# Designing an antibody Fv against a bacterial SMI1/KNR4 family protein

Target sequence: MIPTYWRNFITVNDIIGCDFEVSEEDDLSQLGADMRIMSIEQCISEATECYPGIVALKEGYVPVAMCLAGSGDYYYIKTTEGENGSLYRVYHDAVDGNHIASSGIEKVLNRYVSLL

Starting Fv: VH: EVQLQESGPSLVKPSQTLSLTCSVTGDSITLHYWSWIRKFPGNKLEYMGYIHHHGDAGYHPSLKSRISITRDTSKNQYYLQLNSVTTEDTATYYCASDDGNVWGAGTTVTVSS VL: DIVLTQSPATLSVTPGDSVSLSCRASQSVKKALHWYQQKSHESPRLLIKYASVSISGIPSRFSGSGSGTDFTLSINSVETEDFGMYFCQQSASFPLTFGGGTKLEIK

Structure prediction before any mutation:
Amino acid sequence: MIPTYWRNFITVNDIIGCDFEVSEEDDLSQLGADMRIMSIEQCISEATECYPGIVALKEGYVPVAMCLAGSGDYYYIKTTEGENGSLYRVYHDAVDGNHIASSGIEKVLNRYVSLL
Amino acid sequence: EVQLQESGPSLVKPSQTLSLTCSVTGDSITLHYWSWIRKFPGNKLEYMGYIHHHGDAGYHPSLKSRISITRDTSKNQYYLQLNSVTTEDTATYYCASDDGNVWGAGTTVTVSS
Amino acid sequence: DIVLTQSPATLSVTPGDSVSLSCRASQSVKKALHWYQQKSHESPRLLIKYASVSISGIPSRFSGSGSGTDFTLSINSVETEDFGMYFCQQSASFPLTFGGGTKLEIK
């Protein structure tokens, strides 16, 4: 389920379908991030219809942005962190049985609101 | 248990299009990212690209102008198309789950006059 | 593209020896470095994922370590079935890339 605080963030700021870049210098993982904010329908589809979303959802991670960098590694929030939470990259090869491998999740921003 | 099997021609002439099929059993192809990898003579492996849930694909930049990866969910198959092949495209072609856990047996394609 | 350099190119050993295979990345791949084995006439087999994560069904004599740019695959007490090619592969940055391989052969 996509949290209400995220739904409010994307609607209040009118950013559904908008593109964002985080430079290698600003990306905490130093890889750089290039993304498009997904609609709620896209988030639900990605979280429930394919991996890694299916397993990530069980661990409280929900996908919120698609990857434009070519790797197919989408961007996620962790719902237990709430509206002050971080933005993550989840490597799409990160499924380890019923879990996401800890090395398969990289923090991009300490606060996802910093995308603005 | 997920299984993958490549099929297609073993010999292709230069300038023609190489077309391969990966048949997937044991899981729906919509659930995972799927890739094509090739191994050249001399044991060099090249990741060619992937296809994911929404049917979008990502391609190795050196192949971007001549590669296409597509799928048919009703047949549970995905495909490689490589245009304008040269002898340098001679390789063993593998389909694989993009997480590396499952590989097809591979199919050797020779590009020769 | 991230270049992965494997060394040595060939490693000749006697069964029972313990060995280490090196993989160096041209830039940091964090922990997103994976090891494959490929024997003659077989498909690659995933041995180690994310630098050090064990794969079900892989003998415990295989282990991995490293982070950033320097990675090691260790085989404790090589067995005759272990001879073949070993490849590292990174998944941190697109395009995904493989190392040139290390051939492990009988002395």
């Amino acid at each position: 389920m996509i949290p209400t605080y995220w739904r409010n963030f994307i609607t209040v700021n009118d950013i559904i379908g908008c593109d964002f870049e985080v430079s290698e210098e600003d990306d905490l993982s130093q890889l750089g991030a290039d993304m498009r904010i997904m609609s709620i329908e896209q988030c639900i589809s990605e979280a429930t219809e394919c991996y890694p979303g299916i397993v990530a959802l069980k661990e409280g991670y929900v996908p919120v942005a698609m990857c434009l960098a070519g790797s197919g590694d989408y961007y996620y929030i962790k719902t237990t962190e709430g509206e002050n939470g971080s933005l993550y990259r989840v490597y799409h090869d990160a499924v380890d049985g019923n879990h996401i491998a800890s090395s398969g999740i990289e923090k991009v921003l300490n606060r996802y609101v910093s995308l603005l | 248990e997920v299984q993958l099997q490549e099929s297609g021609p073993s010999l292709v002439k230069p300038s023609q299009t190489l077309s391969l099929t990966c048949s997937v059993t044991g899981d729906s192809i919509t659930l995972h990212y799927w890739s094509w990898i090739r191994k050249f003579p001399g044991n060099k492996l090249e990741y060619m690209g992937y296809i994911h849930h929404h049917g979008d694909a990502g391609y190795h930049p050196s192949l971007k102008s001549r590669i296409s990866i597509t799928r048919d969910t009703s047949k549970n198959q995905y495909y490689l198309q490589l245009n304008s092949v040269t002898t340098e495209d001679t390789a063993t072609y593998y389909c694989a789950s993009d997480d590396g856990n499952v590989w097809g047996a591979g199919t050797t394609v020779t590009v020769s006059s | 593209d991230i270049v992965l350099t494997q060394s040595p190119a060939t490693l000749s050993v006697t069964p029972g020896d313990s060995v280490s295979l090196s993989c160096r990345a041209s830039q940091s791949v964090k922990k997103a470095l994976h090891w494959y084995q490929q024997k003659s006439h077989e498909s690659p087999r995933l041995l180690i994922k994310y630098a050090s994560v064990s794969i079900s069904g892989i003998p415990s004599r295989f282990s991995g370590s490293g982070s950033g740019t320097d990675f090691t695959l260790s085989i404790n007490s090589v067995e005759t079935e272990d001879f073949g090619m070993y490849f590292c592969q990174q998944s941190a940055s697109f395009p995904l890339t493989f190392g040139g391989g290390t051939k492990l052969e009988i002395k």

The target site consists mostly of loops, including S29 and L31, A69 to Y74, Y91 to V95, and S103 and G104. Beside them lie the partly helical stretch from S45 to I54 and the strand residue E106. The surface mixes acidic side chains, aromatic rings and glycines with accessible backbone.

Every structure and binding outcome here comes from computation, not measurement. Binder residues are marked HC (heavy chain) or LC (light chain) and numbered sequentially along each chain, not by an antibody scheme. Unmarked residues belong to the target. Each candidate is compared with the parent, the best design up to that point.

## 1. HC D56Y

HC D56Y is predicted to be equivalent to the parent, which stays in place. In CDR-H2, the aspartate only grazes target M66, whereas the tyrosine packs against it. HC H53 switches its hydrogen bond from target E49 to E46, and LC K30 gains a salt bridge to E106, but these changes bring no net benefit.

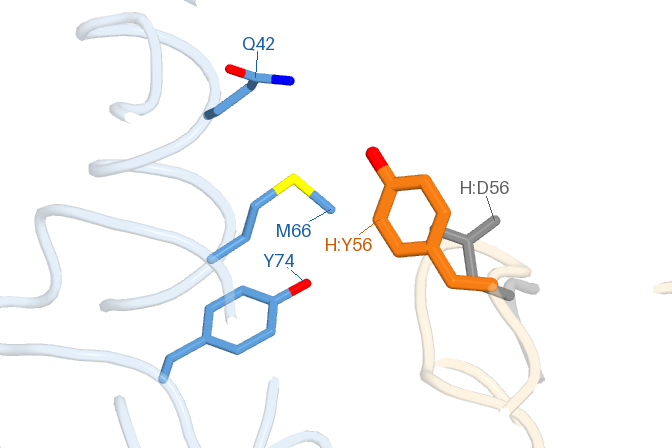
HC D56Y near target Q42, M66 and Y74, with the old side chain gray, the new one orange and target residues blue. In every panel, a dashed line is a polar contact in that particular model; the text follows the consensus of the predictions, so the two can differ.

## 2. HC T30G, HC H52E and LC K49S

The variant carrying HC T30G, HC H52E and LC K49S is predicted to associate far less readily than the parent. No reliable complex emerges. In the parent, HC T30 and HC H52 make only glancing contacts, while framework residue LC K49 packs on target D93 and hydrogen-bonds to its backbone. Serine is probably too short to do that, though any of the mutations could be responsible.

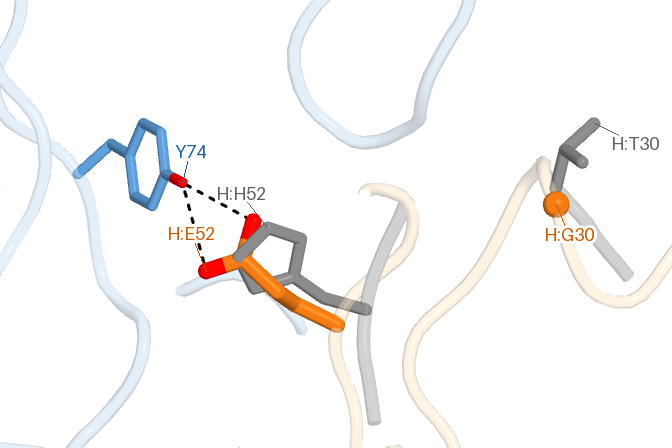
HC H52E and HC T30G, shown with target Y74.

## 3. HC H53I and LC A92L

Taken together, HC H53I and LC A92L appear to strongly disfavor predicted binding. The variant cannot be placed with confidence. HC H53 packs on target E49 and C50 and hydrogen-bonds to E49, which an isoleucine side chain cannot do. LC A92 already rests against target L31, so leucine may crowd that spot. Their effects cannot be separated.

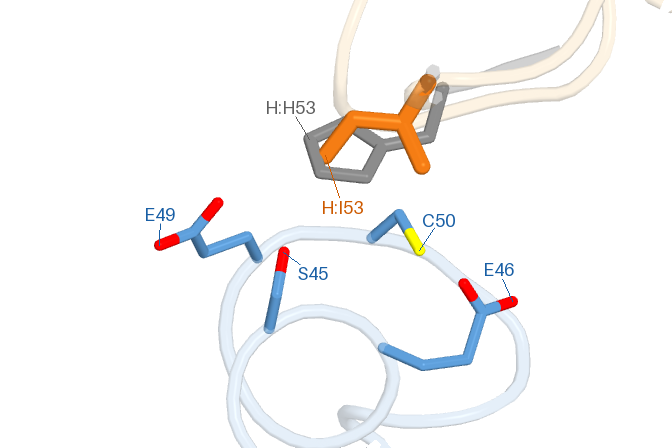
HC H53I beside target S45, E46, E49 and C50.

## 4. HC T30S, LC S91A and LC F94Y

Combining HC T30S, LC S91A and LC F94Y causes a large drop in predicted affinity. The binding geometry is left unresolved, despite the conservative substitutions. HC T30 has little target contact to lose, but alanine removes the hydroxyl that LC S91 offers to target D93. Tyrosine adds a hydroxyl where LC F94 lies against G70 and S71. Either light-chain change is a plausible cause.

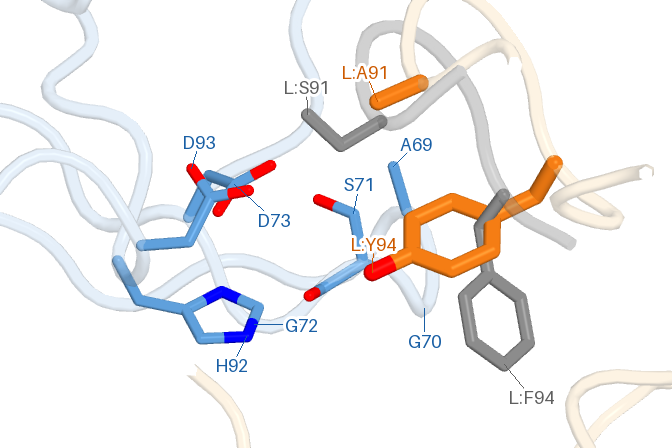
LC F94Y and LC S91A laid onto the parent's pose, with target A69 to D73, H92 and D93.

## 5. LC Y50H

Judged against the parent, LC Y50H confers greatly diminished binding in the prediction. This CDR-L2 tyrosine spreads across target Y91, D93, A94, S103 and G104 and hydrogen-bonds to D93. Histidine keeps the hydrogen bond but packs only on S103.

LC K49 and LC S91 also lose their hydrogen bonds to D93, and HC Y50 loses its bond to G70. New contacts, including one from LC K49 to the V95 backbone, do not compensate. The large ring probably both covers this patch and helps seat its neighbors.

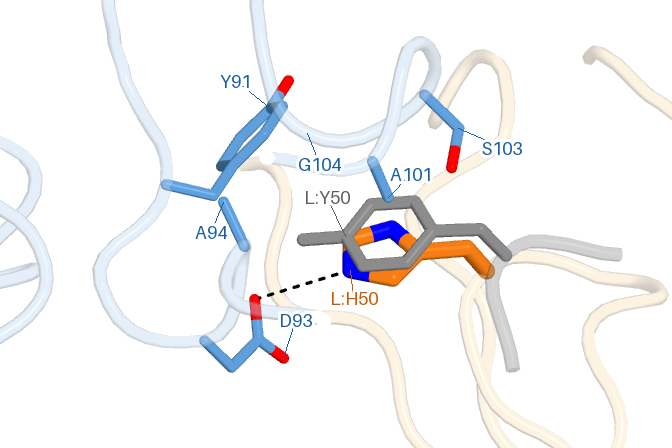
LC Y50H among target Y91, D93, A94, A101, S103 and G104.

## 6. HC Y50L and LC Y50P

The pairing of HC Y50L with LC Y50P is worth a look because it is predicted to impair binding severely. It yields no dependable pose. In the parent, HC Y50 packs on target S71 and G72 and hydrogen-bonds to the backbone of G70 and G72. Leucine lacks the hydroxyl for this, and proline cannot span the LC Y50 patch. The heavy-chain mutation's share of the loss is unknown.

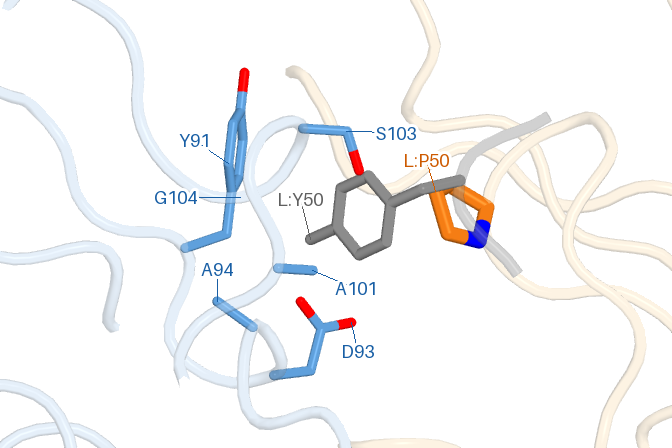
LC Y50P with target Y91, D93, A94, A101, S103 and G104.

## 7. HC D99S and LC Y50M

HC D99S with LC Y50M is predicted to bind more weakly than the parent. Serine in CDR-H3 only brushes target D93, where the aspartate packs against it. Methionine reaches A94 and S103 but gives up Y91, G104 and the hydrogen bond to D93. HC Y50 again loses its bond to G70. The result fits a need for tyrosine's breadth at LC 50, although the serine may contribute.

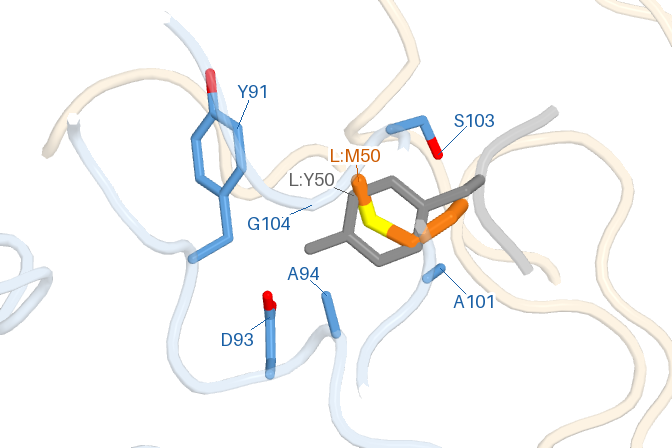
LC Y50M facing target Y91, D93, A94, A101, S103 and G104.

## 8. LC I55Q, LC S93K and LC L96K

The variant with LC I55Q, LC S93K and LC L96K is predicted to associate more readily, and it becomes the parent. None of the original residues holds a steady target contact, and neither does the new glutamine. In CDR-L3, LC K93 forms a salt bridge with target E24, and LC K96 forms one with D93. LC K30 also gains a hydrogen bond to the S29 backbone. Charge complementarity is a plausible explanation, but no single mutation can be credited.

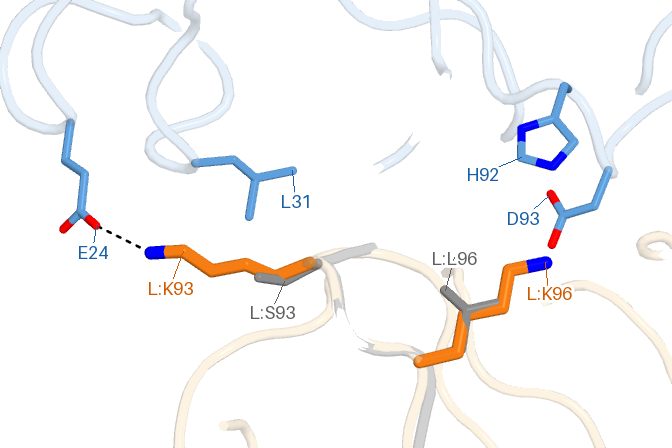
LC S93K and LC L96K with target E24, L31, H92 and D93.

## 9. LC K96N

On its own, LC K96N appears neutral for predicted binding, so the lysine stays. Asparagine loses the salt bridge to target D93 and makes no lasting contact in its place. That bridge therefore seems dispensable, and probably does not account for the preceding gain by itself.

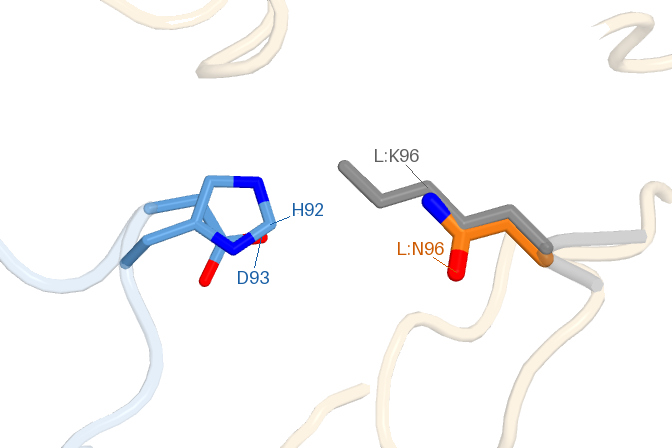
LC K96N near target H92 and D93.

## 10. HC D98S

HC D98S is modelled as an affinity-neutral change and is not kept. The CDR-H3 aspartate packs on target H92 and hydrogen-bonds to it, while serine only skims H92 and D93. LC K30 also loses its bond to S29. Removing a negative charge near D93 may offset these losses.

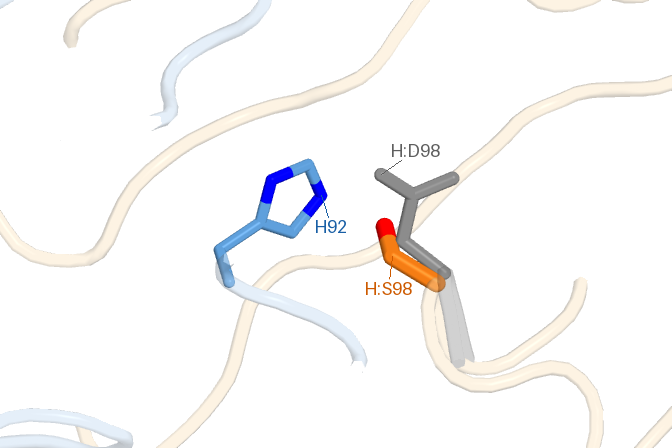
HC D98S next to target H92.

## 11. HC L31I

Relative to the parent, HC L31I confers diminished predicted binding. Both residues pack on target Y51 from CDR-H1 and share a backbone-to-backbone hydrogen bond with it, so the contacts do not explain the loss. Isoleucine branches closer to the backbone and may fit this spot less comfortably.

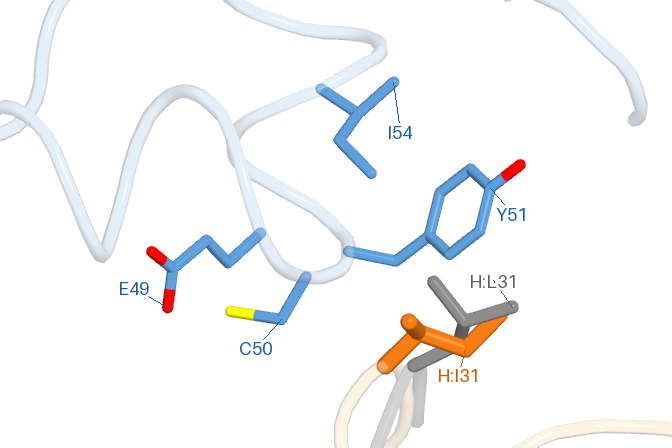
HC L31I beside target E49, C50, Y51 and I54.

## 12. LC K31Q

LC K31Q is of interest because it improves predicted binding, and it is carried forward. Lysine and glutamine both pack on target S103 from CDR-L1, so no new contact accounts for the gain. An uncharged residue may be easier to accommodate where the lysine has no salt-bridge partner.

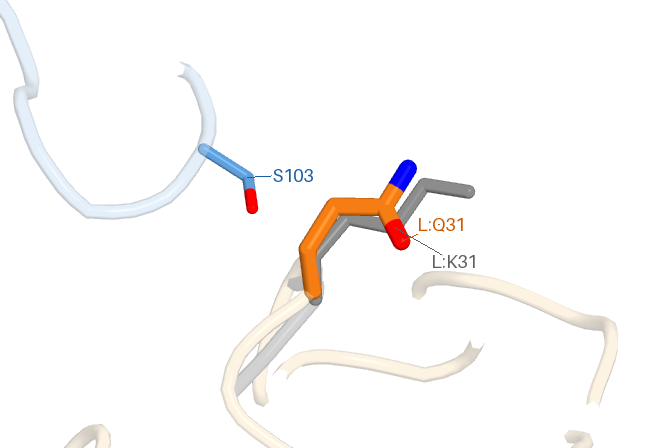
LC K31Q against target S103.

## 13. HC D99T and LC V53L

HC D99T with LC V53L is predicted to bind more strongly, making this candidate the parent. Threonine keeps the packing on target D93 without placing another negative charge beside it. Unlike the serine in candidate 7, it stays in close contact. LC V53L merely trades a faint contact with target D96 for one with A101. Relief of repulsion is a reasonable inference, though neither mutation is tested alone.

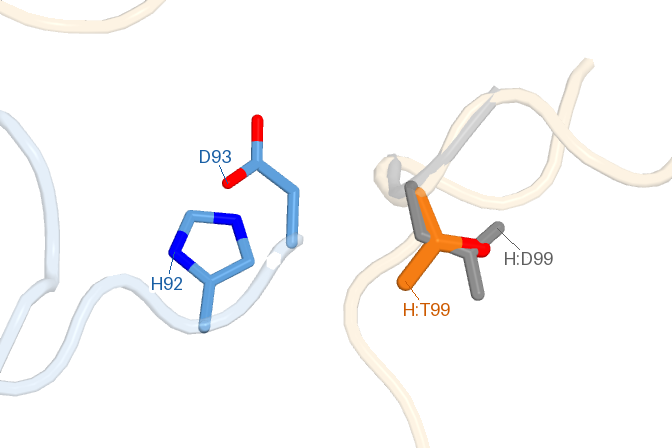
HC D99T beside target H92 and D93.

## 14. LC K30R, LC Q31K and LC K93I

The variant combining LC K30R, LC Q31K and LC K93I is predicted to associate about as readily as the parent, and is not adopted. Arginine keeps the packing on target S29 and E106, reaches L31 and forms a salt bridge with E106. The restored LC K31 still packs on S103. Isoleucine swaps the E24 salt bridge for packing on target L31. The added contacts may balance the lost bridge and the return of the less favored lysine.

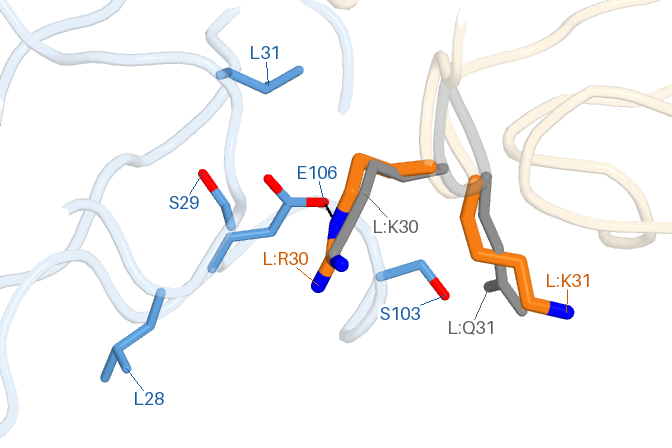
LC K30R and LC Q31K with target L28, S29, L31, S103 and E106.

## 15. LC Q31A

Taken alone, LC Q31A appears to leave predicted binding unchanged, and glutamine is retained. Alanine hardly reaches target S103, so that packing seems to matter little. This suggests that candidate 12 gains more from removing lysine than from adding glutamine.

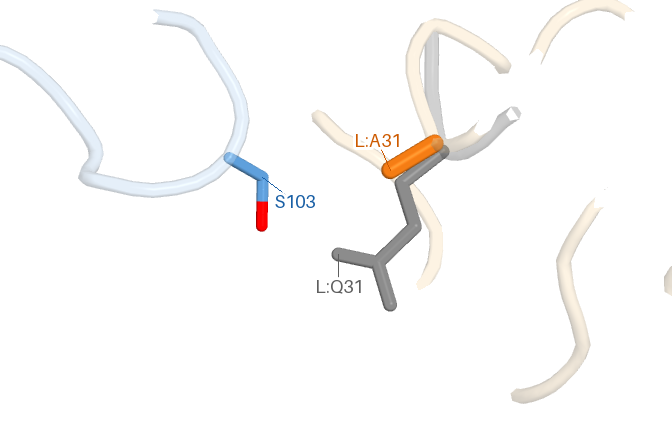
LC Q31A near target S103.

## 16. HC H32L, LC S91H and LC K96H

Together, HC H32L, LC S91H and LC K96H sharply reduce predicted affinity. Leucine keeps the packing on target Y51, and LC H91 still hydrogen-bonds to D93. LC 96 is only loosely engaged, both in the current parent and in the variant.

Elsewhere, HC T99 shifts from D93 to H92, LC K49 loses a hydrogen bond to the V95 backbone, and LC Q31 gains one to S103. Crowding near D93 is possible, but the contacts do not single out a cause.

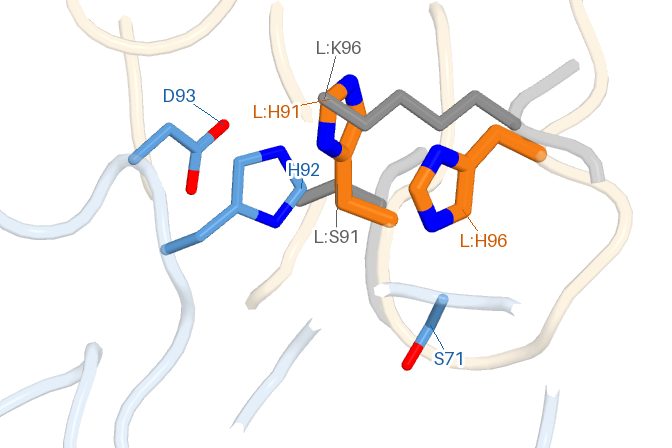
LC S91H and LC K96H with target S71, H92 and D93.

## 17. LC S91M

Compared with the parent, LC S91M is predicted to weaken binding. Methionine packs on target D93 but cannot replace serine's hydrogen bond. LC Y50 also loses its bond to D93, and HC D98 ends up close to that like-charged side chain. Along with the alanine and histidine candidates, which both carry other mutations, this suggests that LC 91 needs to be both small and polar.

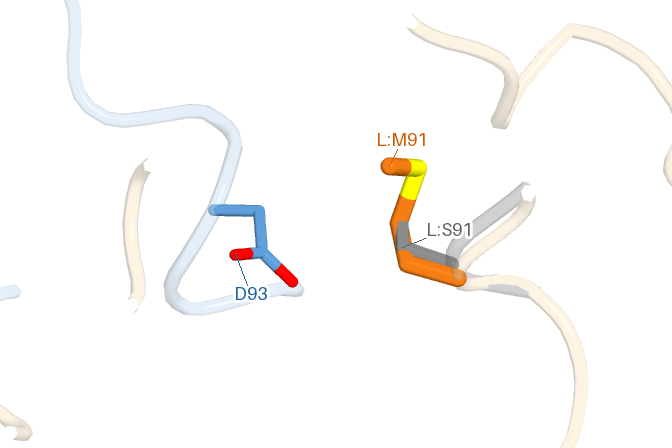
LC S91M against target D93.

## 18. HC G58V

HC G58V is instructive because it barely moves predicted binding, so the parent stands. Valine in CDR-H2 packs on target G70, which glycine scarcely meets. HC H52 gains a hydrogen bond to Y74, and LC A92 and LC K93 gain packing on target L31. As in candidate 1, extra contacts do not add up to a better result.

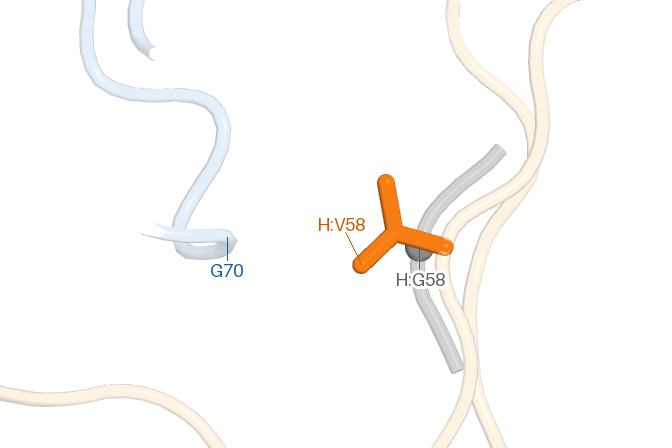
HC G58V beside target G70.

## The best design

Candidate 13 is the best overall, with a confidently modelled interface and far better predicted binding than the start. It carries HC D99T together with LC K31Q, LC V53L, LC I55Q, LC S93K and LC L96K.

Final Fv: VH: EVQLQESGPSLVKPSQTLSLTCSVTGDSITLHYWSWIRKFPGNKLEYMGYIHHHGDAGYHPSLKSRISITRDTSKNQYYLQLNSVTTEDTATYYCASDTGNVWGAGTTVTVSS VL: DIVLTQSPATLSVTPGDSVSLSCRASQSVKQALHWYQQKSHESPRLLIKYASLSQSGIPSRFSGSGSGTDFTLSINSVETEDFGMYFCQQSAKFPKTFGGGTKLEIK

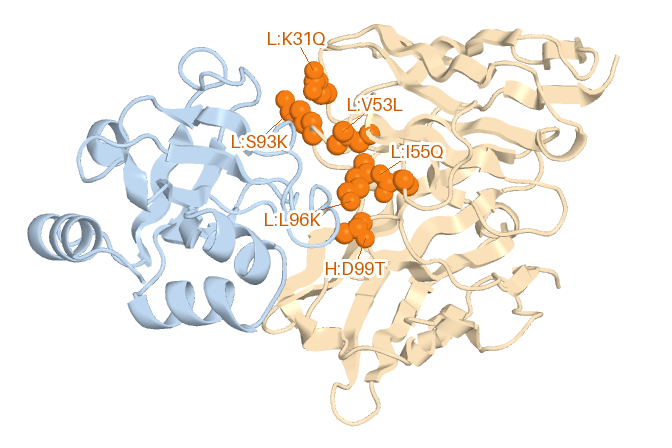
The whole final complex, with the target pale blue, the binder pale orange and side chains that differ from the start as orange spheres.

## What the target wants from a binder

The predictions favor a polar network around target D93, formed by LC H34, LC Y50 and LC S91, with LC K49 bonding to the nearby backbone. Tyrosine at LC 50 has the clearest support, as it also covers the patch from Y91 to G104. A small hydroxyl side chain suits LC 91.

HC Y33, HC Y50 and LC F94 present aromatic rings to the target's G70 to G72 loop, with the tyrosines also bonding to its backbone, although none is tested alone. At target Y51, the predictions prefer leucine to isoleucine at HC 31, with HC H32 packing alongside.

Favored designs also have an uncharged residue at LC 31, threonine at HC 99 and a lysine at LC 93 facing E24, though the latter two arrive with other mutations. HC 56, HC 58, HC 98 and LC 96 tolerate the single substitutions tried. The predictions argue against shrinking LC Y50, enlarging LC S91 or disturbing the hydrogen bonds around D93, and they give little reward for simply adding contacts.